Interviewer: The starting design is a nanobody against dTDP-4-dehydrorhamnose 3,5-epimerase from Methanothermobacter.

The target sequence is: MIKGWNLHSKQEDRLICVVGMVKLALYDYREDSPTYQVLNEIFMGEKCPCVVYIPPGIFHGTKNIGNKISVVIGMPSLLYDPENVDERRVNPLDNDIIPYNWNCRME

The nanobody sequence is: QVQLVESGGGLVQPRGSLRLSCAASGFDLFLYRMSWYRQAPGKEREMVSTIRALTDKTNYSDSVKGRFTISRDNAKNTVYLHMNSLKPEDTAVYYCNAETRLSNPWGQGTQVTVSS

This is the structural model for those sequences.
């Protein structure tokens, strides 16, 4: 199961995988960043209980890479404001922003 | 389908004002650098103004600085060009553009004519 791509324009997010194992993909969409348009992959799970901090302007998504259900907890830094929705989403399988294939193996 | 539609052009007298609109459909324009370009008869298309993805940071060509303002309304998925102190040399077809990795969709253009 693939969740994402998600981006927040103002808030920071924190992700931790508490059950199973996931691949976390990050795509830097901050034009002023030295890593603009750079993709990173982080592997996280219950045996590696790391918290990943995601600044505003970073697209992120997860794919379950284990053989069981995975549970990822997100902890955003701002209260939800329905009048000023901060989250943006793009289709993880078909979009014109992020050049990433979730089903492609590393070479 | 991805579409950009410009509107708001017309005939205006010198030192007049116009507001151009660029309505986007099929994509979230907040995620893209949006630009206004213009093309006068017999000239190449030139950049007028840009607004960055995710922010309200803008840039202007020297010929329009202080007279034109680009803005964005995310709720309406629309970019505006507020043109003040118009001059005959501003006469052109104005185009809206979104910068994308795979394609750069353009609108059909809207004519602005400043009488001499």
């Amino acid at each position: 199961m693939i969740k994402g791509w998600n981006l927040h324009s103002k808030q920071e997010d924190r992700l931790i995988c508490v059950v199973g194992m996931v691949k976390l993909a990050l795509y830097d969409y901050r034009e002023d960043s030295p890593t603009y348009q750079v993709l990173n992959e982080i592997f996280m799970g219950e045996k590696c209980p790391c918290v990943v901090y995601i600044p505003p302007g970073i697209f992120h998504g997860t794919k379950n890479i284990g053989n069981k259900i995975s549970v990822v907890i997100g902890m955003p830094s701002l209260l939800y404001d329905p009048e000023n929705v901060d989250e943006r989403r793009v289709n993880p399988l078909d979009n014109d922003i992020i050049p990433y294939n979730w089903n492609c193996r590393m070479e | 389908q991805v579409q950009l539609v410009e509107s708001g052009g017309g005939l205006v007298q010198p030192r007049g004002s116009l507001r151009l609109s660029c309505a986007a459909s099929g994509f979230d324009l907040f995620l893209y650098r949006m630009s206004w370009y213009r093309q006068a008869p017999g000239k190449e298309r030139e950049m007028v103004s840009t607004i960055r993805a995710l922010t309200d940071k803008t840039n202007y060509s020297d010929s329009v600085k202080g007279r034109f303002t680009i803005s964005r309304d995310n709720a309406k998925n629309t970019v505006y060009l507020h043109m003040n102190s118009l001059k005959p040399e501003d006469t052109a077809v104005y185009y809206c553009n979104a910068e994308t990795r795979l394609s750069n969709p353009w609108g059909q253009g809207t004519q602005v004519t400043v009488s001499s």

How does it sit?

Designer: All the structures and binding outcomes here are computed, not measured. Numbering is sequential along each chain, with no antibody scheme.

In the binder's CDR1 loop, Asp28 forms a salt bridge with target Arg88, and Phe30 rests against target Ser9 and Arg88. Leu31 lies against target Phe59, Arg88 and Ile97, its backbone hydrogen-bonded to target Tyr29. Tyr32 meets target Asp96 and Ile97, and Arg33 pairs with target Glu31. In CDR2, Arg52 and Lys57 pair with target Asp32, while Leu54 touches target Leu7 and Tyr29. CDR3 runs alongside target Asp96.

Interviewer: The first round makes substitutions T100G and L102Y, where both old residues lean on target Asp96. Is binding preserved, improved or reduced?

Designer: Improved, by prediction, so both carry forward. Gly100 only grazes target Asp96, while Tyr102 lies against it and adds a backbone hydrogen bond. Binder Arg101 gains one too, though Tyr32 lets go of that aspartate. Glycine's flexibility may help the loop settle, but neither substitution can be credited alone.

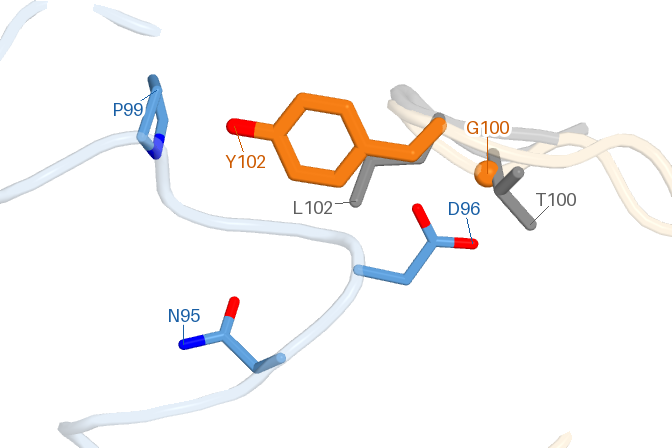
T100G and L102Y near target Asn95, Asp96 and Pro99, with old side chains gray, new ones orange and target residues blue. Each close-up shows one of several predicted models, with close polar atoms joined by dashes; the description keeps to bonds found in a majority of the models.

Interviewer: Binder Phe30 touches target Ser9 and Arg88, Tyr32 touches target Ile97, and Ala53 touches target Tyr29. Do F30D, Y32I and A53F together improve or worsen binding?

Designer: They greatly worsen predicted binding. Phe53 reaches target Glu31 and Tyr36, and Ile32 keeps the old contact. Asp30 pairs with target Arg88, but binder Asp28 loses its bridge there, so the two acids may be competing for one partner.

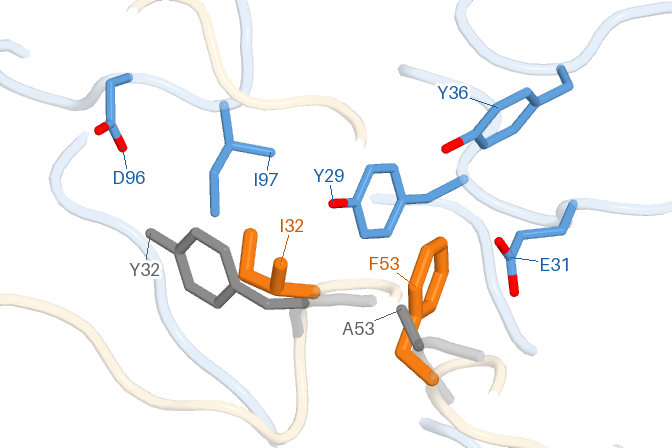
A53F and Y32I near target Tyr29, Tyr36 and Ile97.

Interviewer: Binder Phe30 and Leu31 both meet target Arg88, and Arg101 hydrogen-bonds to target Tyr27, Asp96 and Ile97. Would binding be better or worse after F30Y, L31H and R101K?

Designer: Far worse, the prediction says. No reliable pose emerges, so contacts can't tell us which substitution is responsible.

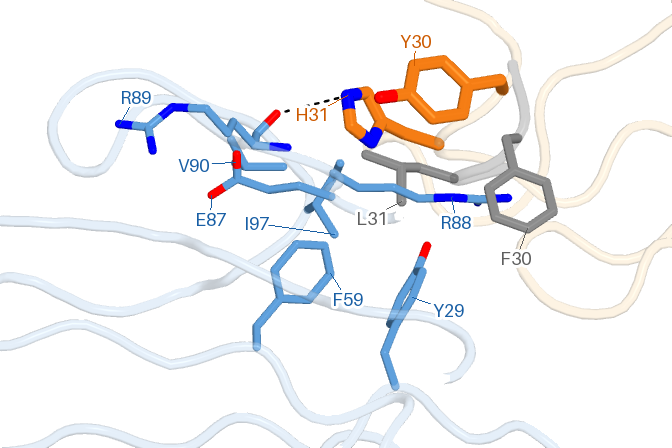
L31H and F30Y near target Phe59, Arg88 and Ile97.

Interviewer: F30I and L31F alter that same pair beside target Arg88. Does this variant hold on as well as before?

Designer: No, it's expected to hold on much less well, and its placement is uncertain. Keeping both residues hydrophobic apparently isn't enough.

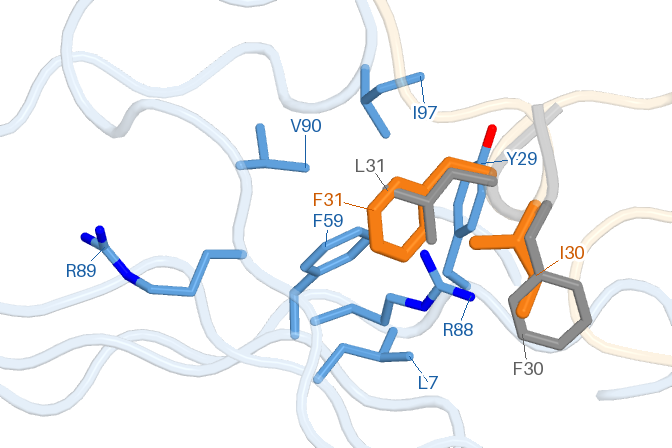
L31F and F30I near target Leu7, Phe59 and Arg88.

Interviewer: Take L31F alone, replacing the leucine against target Phe59, Arg88 and Ile97. How does it stack up against the best design so far?

Designer: Far behind, as modelled. The ring also reaches target Leu7, Arg89 and Val90, but binder Phe30, Ala53 and Arg101 each lose a contact. Its bulk probably displaces the surrounding loops.

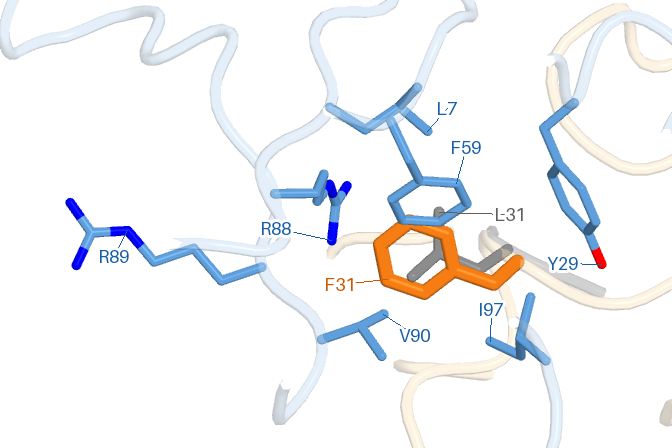
L31F near target Leu7, Phe59 and Val90.

Interviewer: L31V shortens that leucine beside target Phe59. Does it hurt or help?

Designer: It hurts predicted binding. Valine keeps the same partners and the backbone bond, but being shorter and branched nearer the backbone, it may fill the space less snugly.

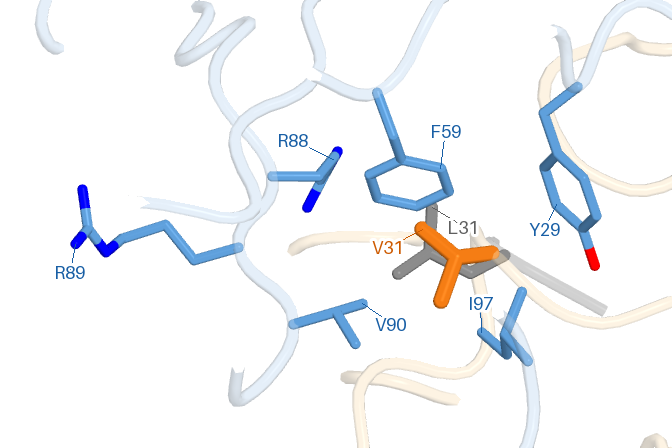
L31V near target Phe59, Arg88 and Ile97.

Interviewer: Binder Asp28 and Leu31 contact target Arg88, and Arg101 bonds to target Tyr27, Asp96 and Ile97. Is binding preserved, improved or reduced following D28T, L31I and R101V?

Designer: Sharply reduced in the prediction, with no dependable pose. Threonine can't form a salt bridge and valine's side chain can't hydrogen-bond, so several losses may combine.

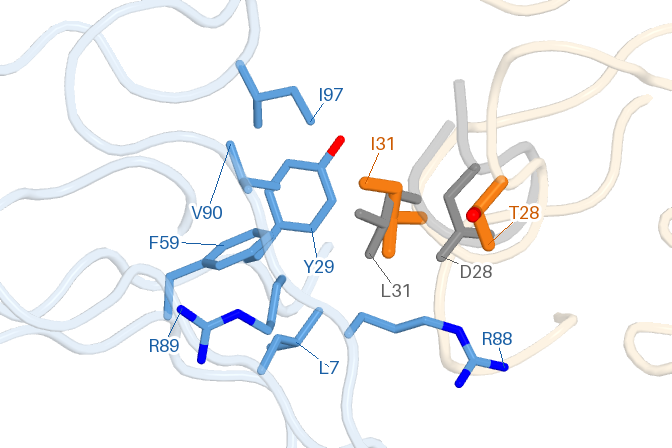
L31I and D28T near target Phe59, Arg88 and Ile97.

Interviewer: L31Q puts glutamine where leucine meets target Phe59, Arg88 and Ile97. Does that improve or worsen binding?

Designer: It worsens computed binding greatly, and the binder can't be placed with confidence. A polar amide likely pays to shed water among these largely nonpolar surfaces.

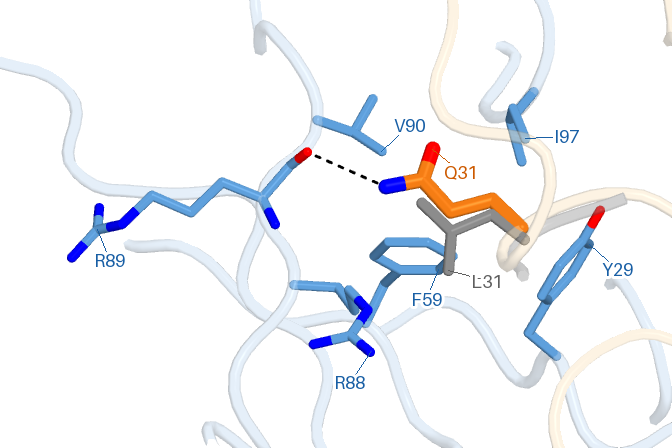
L31Q near target Tyr29, Phe59 and Ile97.

Interviewer: Binder Leu54 rests on target Leu7 and Tyr29. Would the nanobody bind better or worse after L54V?

Designer: Worse, according to the prediction. Valine keeps both partners and adds target Ser9, so the contacts don't explain the drop. Leucine's longer shape may simply fit better.

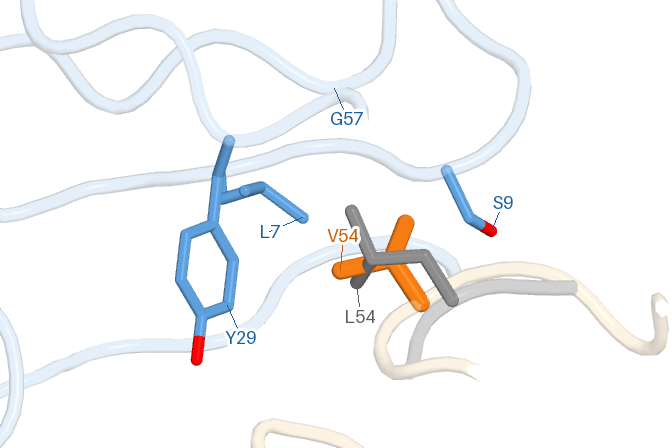
L54V near target Leu7, Ser9 and Tyr29.

Interviewer: With L31Y, tyrosine replaces the leucine against target Phe59 and Ile97. Does the binder still hold on as well?

Designer: No, its predicted hold is much weaker, without a trustworthy pose. Tyrosine is bulky like phenylalanine, so crowding is a plausible cause.

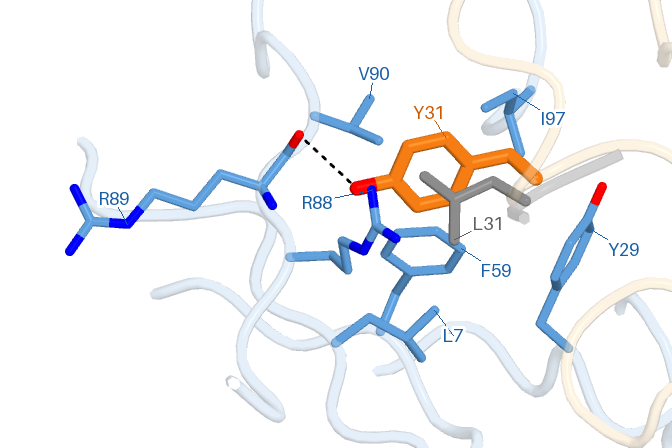
L31Y near target Phe59, Val90 and Ile97.

Interviewer: Binder Ala53 touches only target Tyr29. How does A53H compare with the best design so far?

Designer: It's ahead on predicted binding, and is kept. Histidine lies against target Tyr29, Glu31 and Tyr36, and hydrogen-bonds to the backbone of that Tyr29. A polar ring seems to suit a spot offering both aromatic surfaces and an accessible backbone.

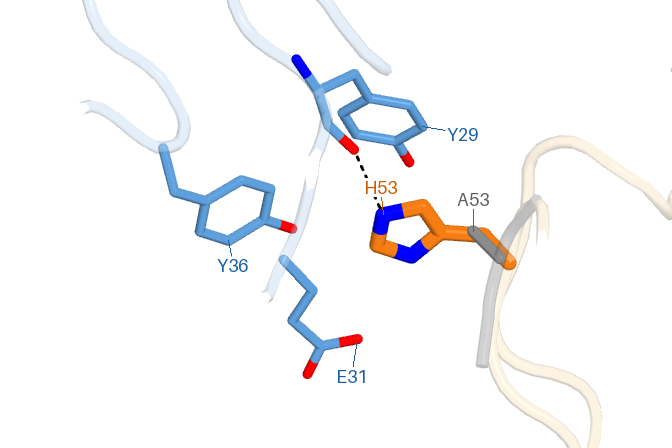
A53H near target Tyr29, Glu31 and Tyr36.

Interviewer: Binder Phe30 meets target Ser9 and Arg88, Leu54 meets target Leu7 and Tyr29, and Tyr102 meets target Asp96. Do F30L, L54E and Y102I hurt or help?

Designer: They hurt modelled binding badly. Leu30 loses target Ser9, Glu54 loses target Tyr29, and Ile102 retains only its backbone bond. Hydrogen bonds around binder His53 and Arg101 also rearrange. Thinner packing in all three loops may be the cause.

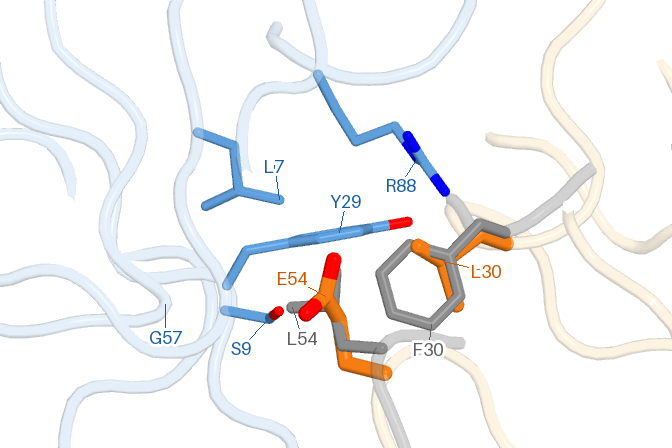
L54E and F30L near target Leu7, Ser9, Tyr29 and Arg88.

Interviewer: Binder Tyr32 touches target Ile97, and Arg33 pairs with target Glu31. Is binding preserved, improved or reduced with Y32I and R33G?

Designer: Greatly reduced, as computed. Ile32 keeps the contact, but glycine gives up the salt bridge, and binder Arg101 and Tyr102 lose their backbone bonds to target Asp96. That suggests this part of CDR1 helps position CDR3.

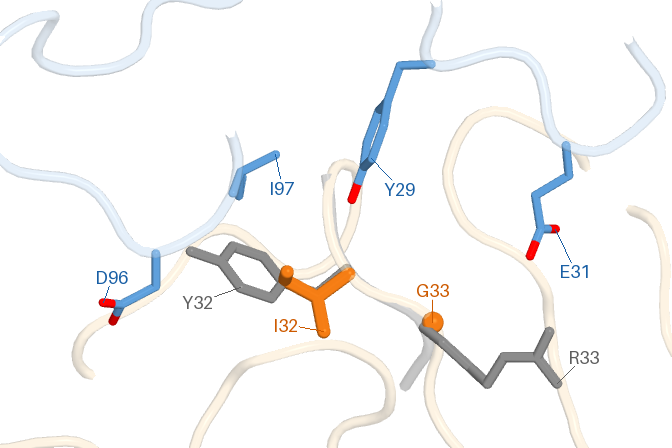
Y32I and R33G near target Glu31, Asp96 and Ile97.

Interviewer: Binder Leu31 sits against target Phe59, and His53 bonds to target Tyr29. Can you tell me whether L31F with H53F improves or worsens binding?

Designer: It's predicted to worsen it a great deal. Phe53 keeps histidine's packing partners but can't make its hydrogen bond. Phe31 spreads to target Leu7 and Val90, while binder Phe30 and Arg101 again lose contacts, consistent with crowding.

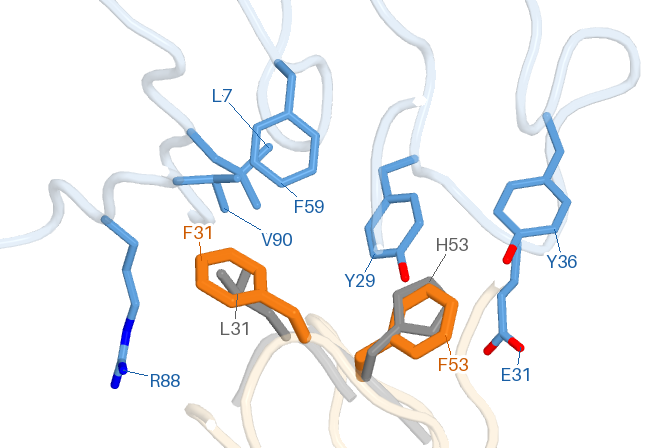
L31F and H53F near target Tyr29, Tyr36 and Phe59.

Interviewer: Binder Gly100 grazes target Asp96, and Arg101 and Tyr102 bond to it. Would binding be better or worse after G100M, R101Y and Y102F?

Designer: Much worse, as modelled. All three new residues touch that aspartate, but arginine's bonds to target Tyr27 and Ile97 disappear, and binder positions 102 and 103 stop bonding to target Asp96. Packing seems a poor replacement for this polar network.

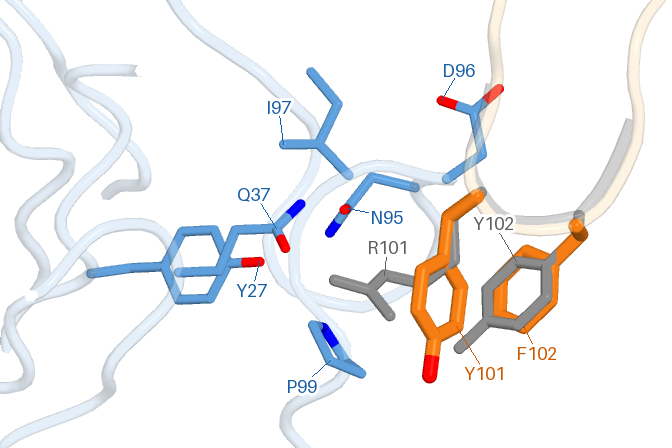
R101Y and Y102F near target Tyr27, Asp96 and Pro99.

Interviewer: This round makes L31F with His53 in place, replacing the leucine against target Phe59, Arg88 and Ile97. Does it hold on as well?

Designer: No, the expected hold is far weaker. The ring adds packing against target Leu7, Tyr29 and Val90, but binder Phe30 again loses target Ser9. Fit appears to matter more than extra contacts. This substitution alone could also explain the drop when it's paired with H53F.

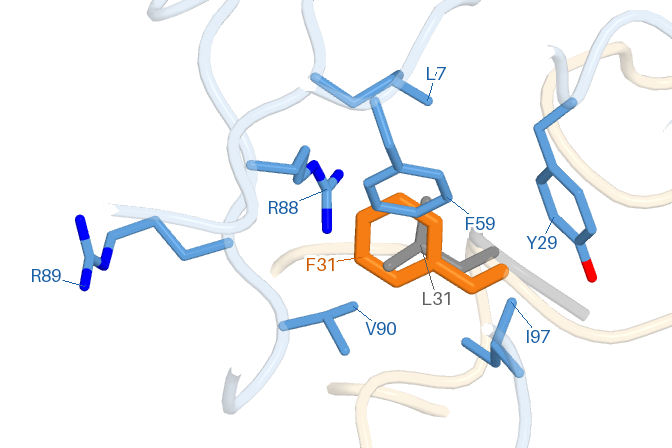
L31F near target Leu7, Tyr29 and Phe59.

Interviewer: Binder Phe30 and Leu31 touch target Arg88, and Tyr32 touches target Ile97. How does a variant with F30K, L31I and Y32F stack up against the best design so far?

Designer: Far behind on predicted binding, with no reliable pose. Target Arg88 might repel the lysine, or isoleucine's branching might fit poorly, but the effects can't be separated.

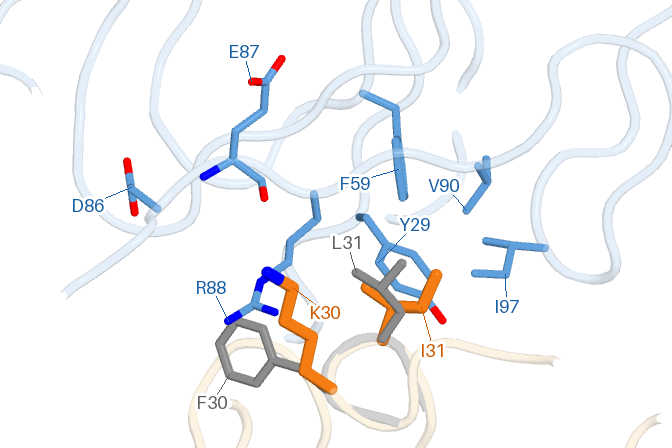
L31I and F30K, laid onto the earlier design's pose, near target Phe59, Arg88 and Ile97.

Interviewer: Binder Tyr32 touches target Ile97, Glu99 has no lasting target contact, and Ser103 hydrogen-bonds to target Asp96. Say whether Y32F, E99K and S103K hurt or help.

Designer: They help predicted binding, and all carry forward. Phe32 touches both target Asp96 and Ile97, while Lys103 lies against that aspartate and bonds to it through its own backbone. Lys99 has no steady partner on the target. Added positive charge may suit this acidic surface, though no substitution is isolated.

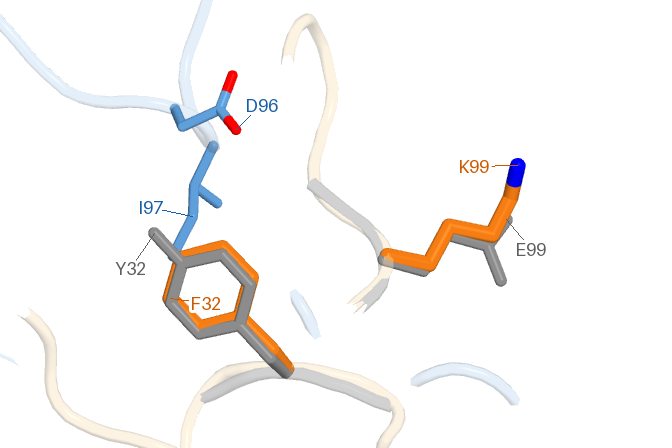
Y32F and E99K near target Asp96 and Ile97.

Interviewer: Which design is best overall?

Designer: The one carrying Y32F, A53H, E99K, T100G, L102Y and S103K. Its predicted binding is far better than the starting design's, and its interface is modelled with confidence.

Its sequence is: QVQLVESGGGLVQPRGSLRLSCAASGFDLFLFRMSWYRQAPGKEREMVSTIRHLTDKTNYSDSVKGRFTISRDNAKNTVYLHMNSLKPEDTAVYYCNAKGRYKNPWGQGTQVTVSS

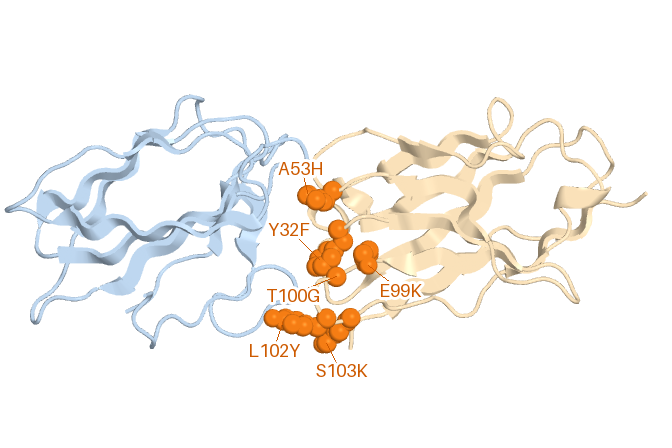
The final complex, with the target pale blue, the binder pale orange and side chains that differ from the start as orange spheres.

Interviewer: What does this target want from a binder?

Designer: Most clearly, the predictions favor leucine at binder position 31, against target Phe59, Arg88 and Ile97. Valine falls short there, and phenylalanine, tyrosine and glutamine fall far short. Around target Tyr29, they favor histidine over alanine at binder position 53, and leucine over valine at 54.

The rest is less certain, because it rests on combined substitutions or contacts alone. The favored design sets Asp28 and Phe30 against target Arg88, an aromatic residue at 32 against target Ile97, and the basic Arg52 and Lys57 against target Asp32. Its CDR3, with Gly100, Arg101, Tyr102 and Lys103, offers backbone hydrogen bonds to target Asp96, while the arginine also bonds to target Tyr27 and Ile97.

The predictions argue against changing the size or polarity of binder Leu31, and against combinations that remove its Phe30, Arg33 or Arg101, even when new contacts appear in exchange.